# A helical minibinder against a Dendrobium ubiquitin-like domain

The starting design was a helical minibinder of 93 residues, modelled against a ubiquitin-like domain-containing protein from Dendrobium. The target sequence may represent one domain of that protein. All structures and outcomes described here were computed, and none was measured.

Target sequence: MLMAKLYQHQLKSLIMKMQIFVKPPKGNRFILQVEPSETIYNIKVMIKDKQGIRIDKQRLIYARKELEDGRTLAYYNIQKDNTIYLVVCLQGGMTSKNYVGGAFLIL

Starting binder: ERQVIRALQRILRRLEQQEQQEQQNEQQQEQEEEENLQLIEEYYDEIDQDEAYIYYLLVRRRRLRGRRRRRMIRRLIRLVRIAIRRRIRRLRQ

Predicted starting complex, target first:
Amino acid sequence: MLMAKLYQHQLKSLIMKMQIFVKPPKGNRFILQVEPSETIYNIKVMIKDKQGIRIDKQRLIYARKELEDGRTLAYYNIQKDNTIYLVVCLQGGMTSKNYVGGAFLIL
Amino acid sequence: ERQVIRALQRILRRLEQQEQQEQQNEQQQEQEEEENLQLIEEYYDEIDQDEAYIYYLLVRRRRLRGRRRRRMIRRLIRLVRIAIRRRIRRLRQ
Repeated sequence: MLMAKLYQHQLKSLIMKMQIFVKPPKGNRFILQVEPSETIYNIKVMIKDKQGIRIDKQRLIYARKELEDGRTLAYYNIQKDNTIYLVVCLQGGMTSKNYVGGAFLIL
Repeated sequence: ERQVIRALQRILRRLEQQEQQEQQNEQQQEQEEEENLQLIEEYYDEIDQDEAYIYYLLVRRRRLRGRRRRRMIRRLIRLVRIAIRRRIRRLRQ
């Protein structure tokens, strides 16, 4: 009886997760396994864990709207296999931003 | 490189038209905004992070009106011009 309840819980958790894509600039899309109840903040934590990008430098866009940290994927109707766009705000010093990718940016 | 430059040049032309246009109706302006967003999304795998920031600003501009919108359009024009010059330099080396 208890083992059947644990199995049902594990099965429910598995089917509640969905695959979404994150599309960075100049790079391959990558996959996150998420639940619709995930907050945007938690998505940014997952991206930091996979890509090493600080949360405060991340901007996420879906359906041409910026995603707010306190809202969920469900709030934005982000569903299985949907793609969200990642923008990385390079507010570091001149050195890192100026030499990566062969581009020079003067702000 | 050449395809991204052409896309950025089309975006720039549309932004310059928006800066000077007070006679276009709102539907045409909204359509041009959507076309710019679609164009940069089409090349997202090829753009740099500073050009992705232009995409972010294009998205944010949609919520702006009046003086703030006009300021953002001028900012976007400057940033796109910088991005075009940078890419042209890369082609010439």

The binder lay against the target's strands and their adjoining loops. From helix 2, binder Glu34 and Glu41 formed salt bridges with target Arg64, and binder Leu37 rested against the same arginine. In the following loop, binder Tyr44 sat between the target's Lys23 to Pro25 stretch and Tyr85, while binder Asp45 and Asp48 paired with target Lys23 and Lys26, respectively. Helix 3 laid Ala52, Tyr55, Tyr56 and Val59 across the surface around target Ile61 and Val87, and binder Arg62 hydrogen-bonded to the backbone of target Arg64.

Each mutant was made from the running best, the most favorably predicted design up to that point, and compared with it. Edits always refer to binder residues.

## The helices beside target Arg64 and Lys65

The first mutant combined p.Arg14Asn with p.Leu37Phe. Binder Arg14, in helix 1, had no steady contact with the target, whereas Leu37 packed against target Arg64. Relative to the starting design, the pair strengthened the predicted association, and both edits were carried forward.

Asn14 stayed clear of the target, and Phe37 took over the packing on Arg64. Binder Tyr56 gained contact with target Cys89 but lost its hydrogen bond to target Glu66. Binder Asp48 lost its salt bridge, and Ala52 parted from target Val87. An aromatic ring can lie against arginine's flat, positively charged guanidinium group, which makes Phe37 a plausible contributor, although this mutant could not separate the edits.

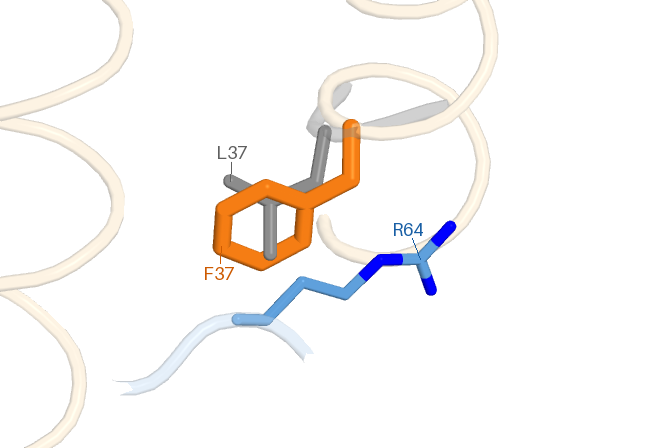
Binder edit p.Leu37Phe beside target Arg64, with the old side chain in gray, the new one in orange and the target in blue. In every panel, a dashed line is a polar contact in that particular model; some don't hold up in repeat predictions, and the text doesn't count them.

The edit p.Arg63Gln replaced a helix 3 arginine that made no lasting target contact. With it engineered into the binder, the target was predicted to find an essentially unchanged partner, and the running best stood. Gln63 was equally unengaged, and binder Tyr56 let go of target Cys89. Neither that contact nor the positive charge seemed to matter much.

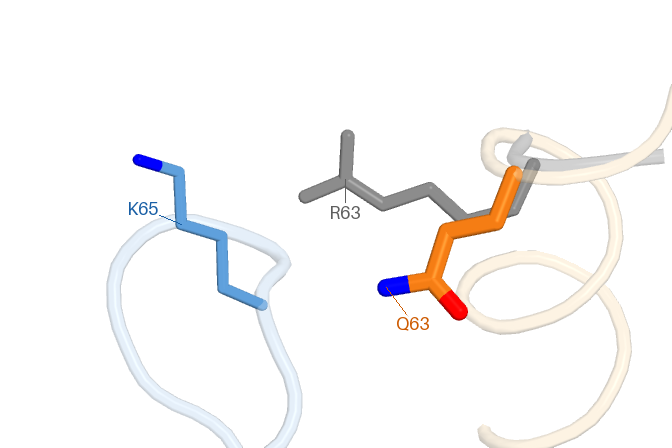
Binder edit p.Arg63Gln, with target Lys65 nearby.

## The binder's loops and their surroundings

Next came p.Tyr44Lys together with p.Tyr55Trp. Binder Tyr44 packed against target Lys23, Pro24, Pro25 and Tyr85, shared a backbone hydrogen bond with target Lys26, and hydrogen-bonded to the backbone of target Leu86. Binder Tyr55 lay on target Ile61 and Tyr85. Where these edits were made, the predicted affinity fell steeply, and they were discarded.

The mutant could not be placed reliably on the target, so there were no new contacts to read. Lysine would trade a broad ring for a flexible positive chain beside target lysines, while tryptophan would demand more room. Either could have contributed.

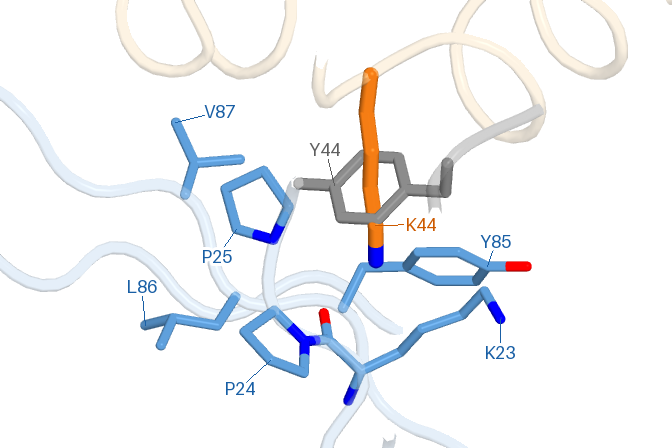
Binder edit p.Tyr44Lys, overlaid on the earlier pose, among target Lys23, Pro24, Pro25, Tyr85, Leu86 and Val87.

The edit p.Ile47Phe changed a loop residue that met target Lys26 through a backbone-to-backbone hydrogen bond. With this edit, the modelled complex stayed about as strong as before, so Ile47 remained. Phe47 kept the bond, although binder Tyr44 lost its own to Lys26. A residue that works through its main chain can often accept a different side chain, which probably explains the tolerance.

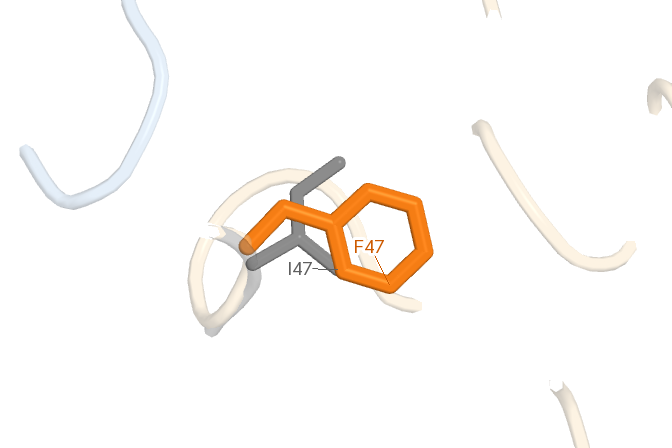
Binder edit p.Ile47Phe, with the old binder overlaid on the new pose and no target residue close enough to draw.

The edit p.Gln21Asn shortened an amide side chain in an earlier loop, where the glutamine had no steady hold on the target. As a variant of the running best, it was predicted to be a stronger binder and became the new running best. Asn21 made no steady contact either, and the interface contacts were unchanged. Asparagine often suits turns, but the contacts did not explain this gain.

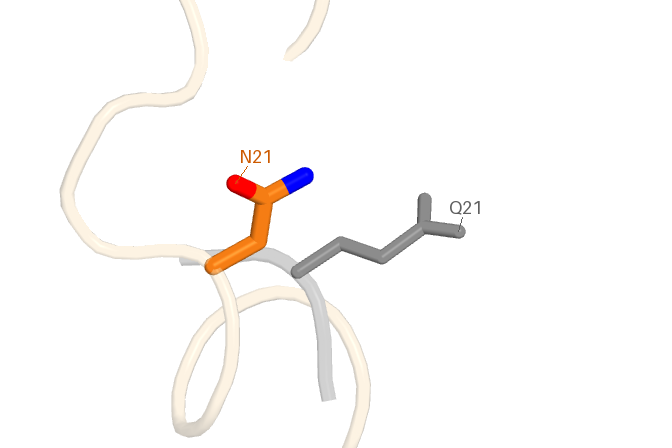
Binder edit p.Gln21Asn, with no target residue close enough to draw.

## Binder position 59 and target Ile61

Binder Val59, in helix 3, nestled against target Ile61, Arg64 and Lys65, and p.Val59Ile lengthened it by one carbon. Relative to the running best, the edit weakened the predicted association and was dropped. Ile59 touched the same target residues. Valine may already have filled the available space, leaving the extra carbon to crowd its neighbors.

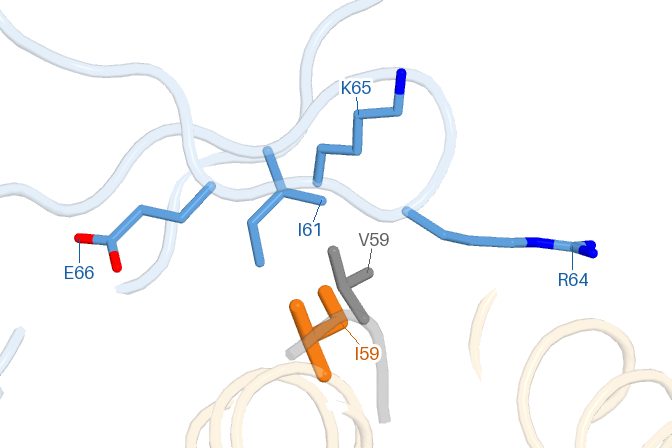
Binder edit p.Val59Ile beside target Ile61, Arg64, Lys65 and Glu66.

Another mutant paired p.Tyr44Phe with p.Val59Asn. The first edit removed the hydroxyl from the tyrosine that reached the backbone of target Leu86, and the second put an amide where valine had covered target Ile61. With both engineered in, the target was expected to find a much looser partner, and neither was kept.

No trustworthy pose emerged. Phenylalanine has no side-chain group to donate a conventional hydrogen bond, and asparagine is a poor match for a hydrocarbon surface. Both were plausible costs, but their shares could not be assigned.

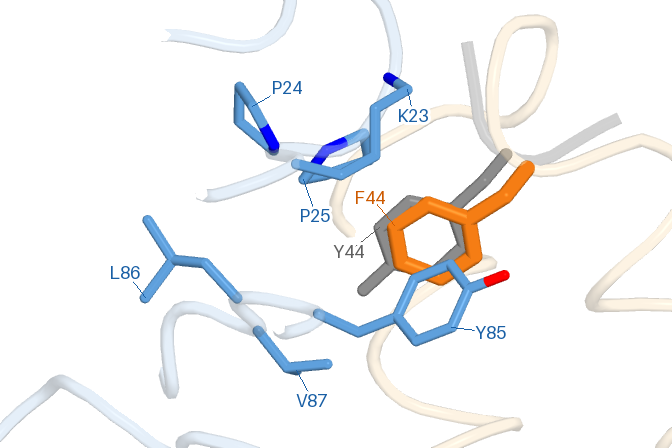
Binder edit p.Tyr44Phe among target Lys23, Pro24, Pro25, Tyr85, Leu86 and Val87.

The edits p.Glu46Asp and p.Val59Lys were then tried together. Binder Glu46, in the loop, only grazed target Lys26, while Val59 held its place against target Ile61, Arg64 and Lys65. Where this pair was introduced, the computed affinity dropped sharply, and the running best was retained.

The model gave no dependable arrangement of the complex. A long, positive side chain beside target Arg64 and Lys65 was the likelier problem, though an effect of shortening Glu46 could not be excluded.

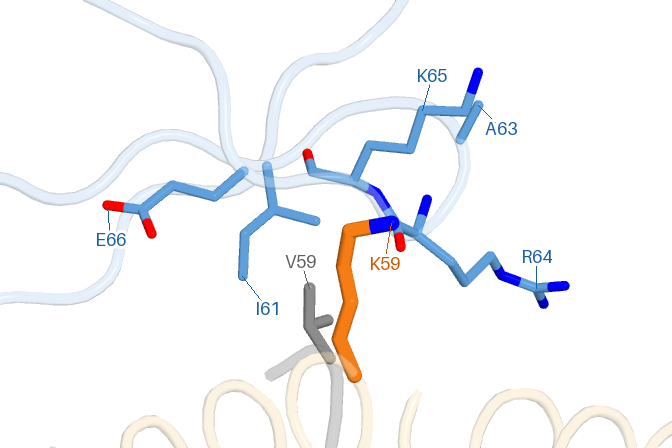
Binder edit p.Val59Lys, overlaid on the earlier pose, beside target Ile61, Ala63, Arg64, Lys65 and Glu66.

The edit p.Val59Gly removed the side chain that packed on target Ile61, Arg64 and Lys65. Owing to this edit, the modelled complex weakened, and valine stayed. Gly59 only brushed Arg64. Binder Tyr56 picked up contact with target Ile61 and lost a hydrogen bond to target Arg59, while binder Asp48 regained its salt bridge with target Lys26.

Glycine probably left a gap and may also have loosened the helix. Since isoleucine had also fallen short, the site appeared to favor a side chain of valine's size.

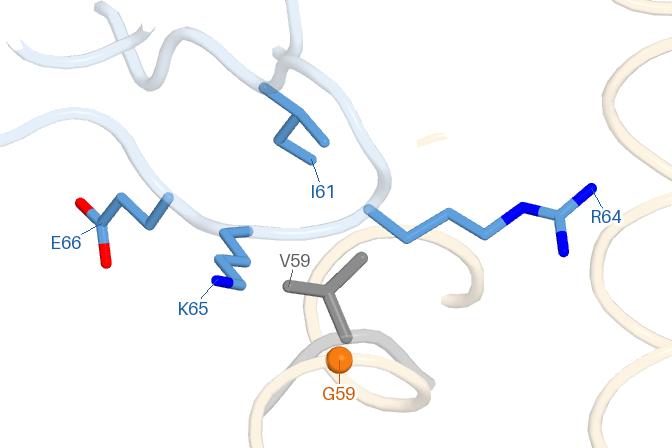
Binder edit p.Val59Gly beside target Ile61, Arg64, Lys65 and Glu66.

The pair p.Asp48Trp and p.Val59Tyr introduced aromatic rings at separate sites. Binder Asp48 lightly touched target Pro25 and Lys26, and Val59 sat against target Ile61, Arg64 and Lys65. This variant was predicted to be a far weaker binder than the running best and was set aside.

Its position on the target was too uncertain to interpret. Tyrosine may have been too bulky for a site where even isoleucine was disfavored, but tryptophan also removed a negative charge near Lys26.

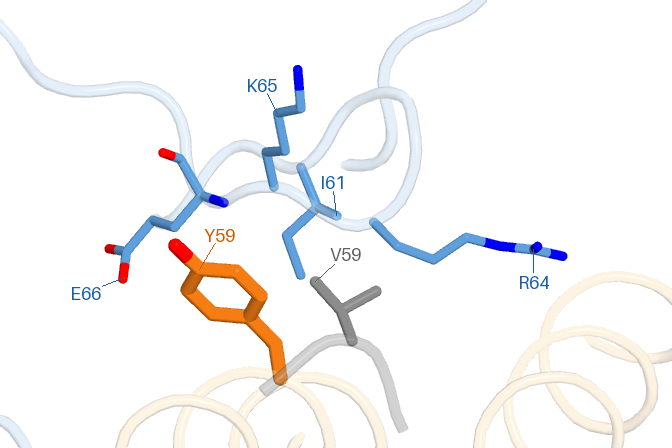
Binder edit p.Val59Tyr beside target Ile61, Arg64, Lys65 and Glu66.

## Helix 3 and the segment leading into it

Binder Gln49, at the start of helix 3, rested on target Leu90, and p.Gln49Glu exchanged its amide for an acid. Relative to the running best, the edit did not appreciably alter the predicted association and was not adopted. Glu49 also rested on Leu90. The side chains are nearly identical in shape, so this contact probably depended little on charge.

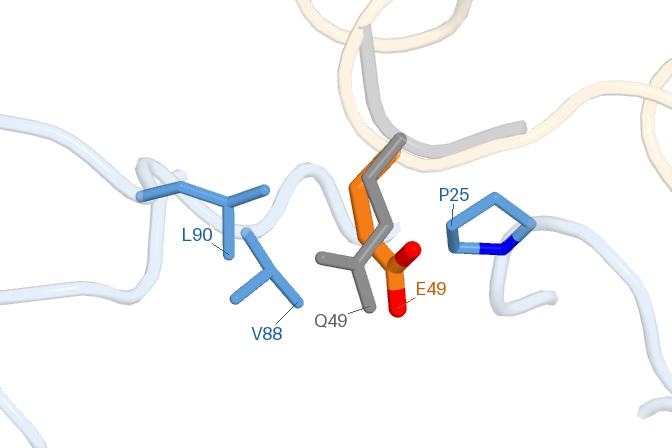
Binder edit p.Gln49Glu near target Pro25, Val88 and Leu90.

The next mutant combined p.Phe37Leu, which restored the starting residue against target Arg64, with p.Tyr55Trp, which enlarged the ring lying on target Ile61 and Tyr85. With these edits built in, the target was predicted to find a far looser partner, so both were rejected.

Leu37 and Trp55 kept their predecessors' partners. Binder Ala52 regained target Val87, and binder Arg63 formed a salt bridge with target Glu68, but binder Ile47 lost its backbone bond to target Lys26. The larger ring may have shifted the binder, and leucine may have covered Arg64 less well. Neither edit was isolated.

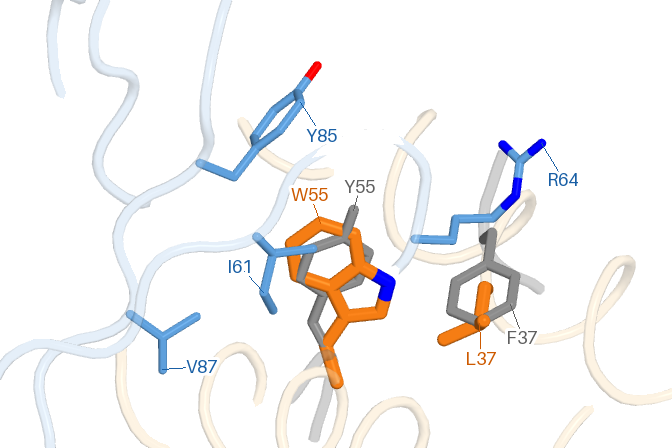
Binder edits p.Tyr55Trp and p.Phe37Leu with target Ile61, Arg64, Tyr85 and Val87.

The edit p.Tyr44Lys was then made alone, replacing the tyrosine that packed between target Lys23, Pro24, Pro25 and Tyr85 and bonded to the backbones of target Lys26 and Leu86. Where it was made, the predicted affinity plunged, and Tyr44 was retained.

No credible pose was found. This edit was therefore sufficient for a loss like that of the earlier mutant containing it. Lysine probably could not reproduce the ring's packing, and its charge may have been unwelcome beside target Lys23.

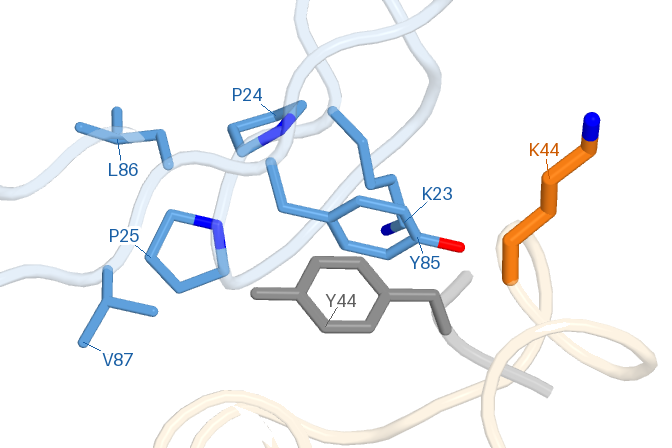
Binder edit p.Tyr44Lys among target Lys23, Pro24, Pro25, Tyr85, Leu86 and Val87.

The edit p.Phe37Ile put a branched aliphatic side chain where the ring had lain on target Arg64. Owing to the exchange, the computed complex weakened, and phenylalanine stayed. Ile37 still packed on Arg64, so touching the arginine was not enough. The result supported a preference for an aromatic face, consistent with the leucine comparisons, though isoleucine's branching might also suit the helix less well.

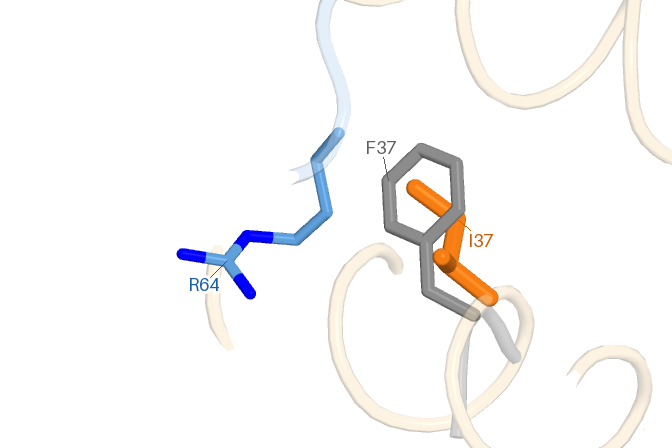
Binder edit p.Phe37Ile beside target Arg64, with the old binder overlaid on the new pose.

The edit p.Asp48Leu replaced the loop aspartate that skimmed target Pro25 and Lys26. As a variant of the running best, it was expected to be a weaker binder and was not kept. Leu48 made only glancing contact with Lys26. Aspartate may have attracted that lysine even without a steady salt bridge, whereas leucine found little to pack against.

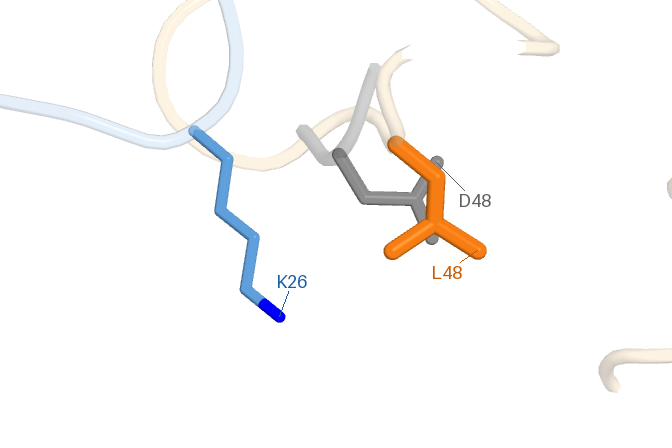
Binder edit p.Asp48Leu beside target Lys26.

## In and around the binder's aromatic face

The edit p.Arg61Leu changed a helix 3 arginine of the binder that had no steady target contact. Relative to the running best, it strengthened the predicted association and was carried forward.

Leu61 did not engage the target either. However, binder Asp48 recovered its salt bridge with target Lys26, and binder Tyr56 gained packing on target Ile61 while losing its hydrogen bond to target Arg59. The same shifts had accompanied the unfavorable p.Val59Gly, so they were no guarantee of improvement. Leucine may have helped indirectly, by steadying an arginine-rich helix or reducing positive charge near a basic target surface.

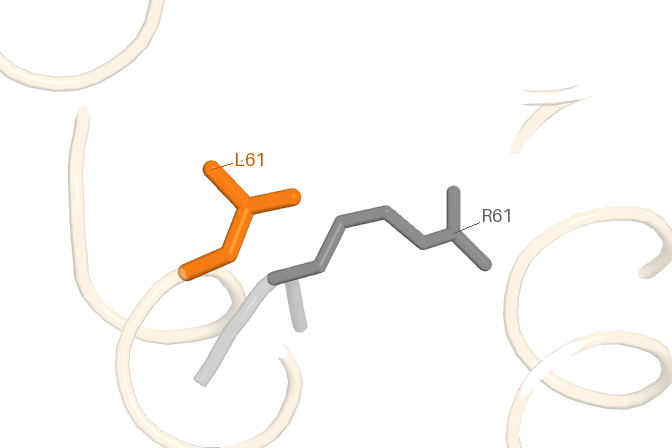
Binder edit p.Arg61Leu, with no target residue close enough to draw.

The edit p.Tyr44Trp enlarged the ring that lay among target Lys23, Pro24, Pro25 and Tyr85, at the position bonded to the backbones of target Lys26 and Leu86. With tryptophan engineered in, the target was predicted to find a looser partner, and the running best stood.

Trp44 kept most of the packing, exchanged target Pro24 for Val87, and hydrogen-bonded to the backbone of target Lys23. It lost the bonds to Lys26 and Leu86, and binder Ile47 also released Lys26. Binder Asp45 paired with target Lys23, and binder Tyr56 bonded to target Arg59 again. An aromatic ring thus seemed able to hold the site where lysine could not, but tyrosine's shape and hydroxyl apparently fitted better.

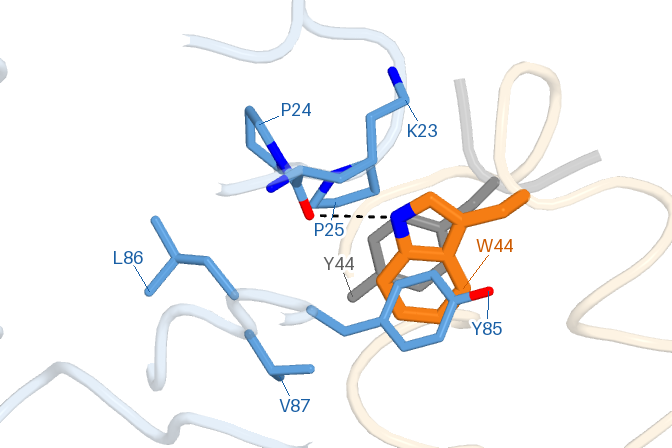
Binder edit p.Tyr44Trp among target Lys23, Pro24, Pro25, Tyr85, Leu86 and Val87.

The pair p.Phe37Leu and p.Tyr55Trp was tried again, now with binder Leu61 present. As before, Phe37 lay on target Arg64, and Tyr55 on target Ile61 and Tyr85. Where the pair was made, the modelled affinity fell a long way, and it was discarded.

Leu37 stayed on Arg64, and Trp55 added target Val87 to its partners. Binder Tyr53 reached target Val87 and Leu90, and binder Asp45 paired with target Lys23. However, binder Glu41 left target Tyr85, and binder Tyr44 and Ile47 lost their backbone bonds to target Lys26. The extra packing apparently did not compensate for a disturbed loop, although the edits' roles remained entangled.

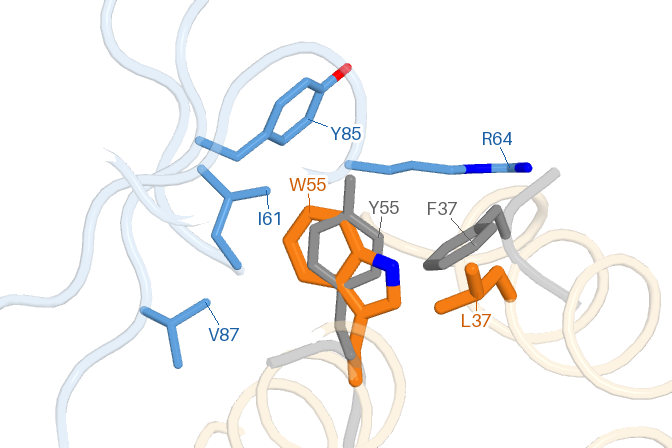
Binder edits p.Tyr55Trp and p.Phe37Leu with target Ile61, Arg64, Tyr85 and Val87.

Another mutant joined p.Glu41Ala with p.Arg86His. Binder Glu41 formed a salt bridge with target Arg64 and packed on target Tyr85, while binder Arg86, in helix 4, had no steady contact. Owing to these edits, the predicted complex weakened greatly, and neither was retained.

Ala41 lost the salt bridge and scarcely reached Tyr85, while His86 brushed target Gly101 and Phe104. Binder Ile47 lost its bond to target Lys26, although binder Asp45 paired with target Lys23 and binder Tyr56 bonded to target Arg59. Removing Glu41's charge and packing was the most plausible cause, but alanine was not tested alone.

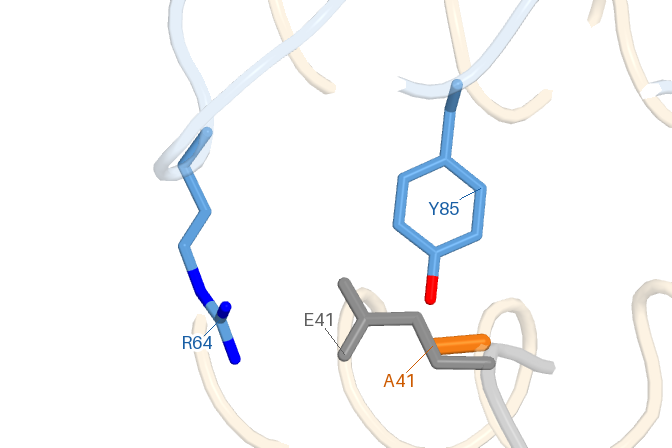
Binder edit p.Glu41Ala beside target Arg64 and Tyr85.

## The interface as a whole

The best design carried p.Arg14Asn, p.Gln21Asn, p.Leu37Phe and p.Arg61Leu. It was predicted to bind far better than the starting design, and its interface was modelled with confidence. Of the changed residues, only Phe37 steadily touched the target.

Final binder: ERQVIRALQRILRNLEQQEQNEQQNEQQQEQEEEENFQLIEEYYDEIDQDEAYIYYLLVRLRRLRGRRRRRMIRRLIRLVRIAIRRRIRRLRQ

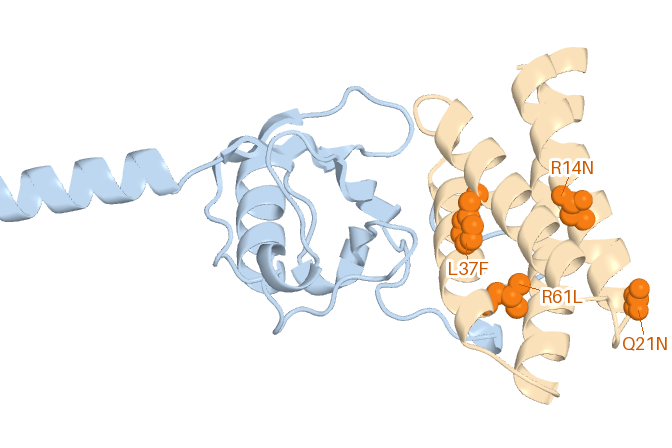
The whole final complex, with the target in pale blue, the binder in pale orange and the side chains that differ from the start as orange spheres.

The predictions favored a binder that surrounded target Arg64 with acids and an aromatic ring, supplied by binder Glu34, Glu41 and Phe37. They favored tyrosine at binder position 44, between target Pro25 and Tyr85, with the loop's backbone bonded to target Lys26 and binder Asp48 nearby. On helix 3, they favored compact valine at position 59 against target Ile61. Binder Tyr55 and Tyr56 covered the adjoining surface, although Tyr55 was never changed alone and Tyr56, like Glu34, was never changed at all.

Binder positions 47, 49 and 63 tolerated the substitutions tried, while Asn21 and Leu61 improved the predictions from outside the interface. The predictions disfavored lysine or tryptophan at binder position 44, isoleucine at 37, leucine at 48, and either glycine or isoleucine at 59. Tryptophan at 55, alanine at 41, and polar or bulky residues at 59 appeared only in strongly disfavored combinations, so they warranted caution on less direct evidence.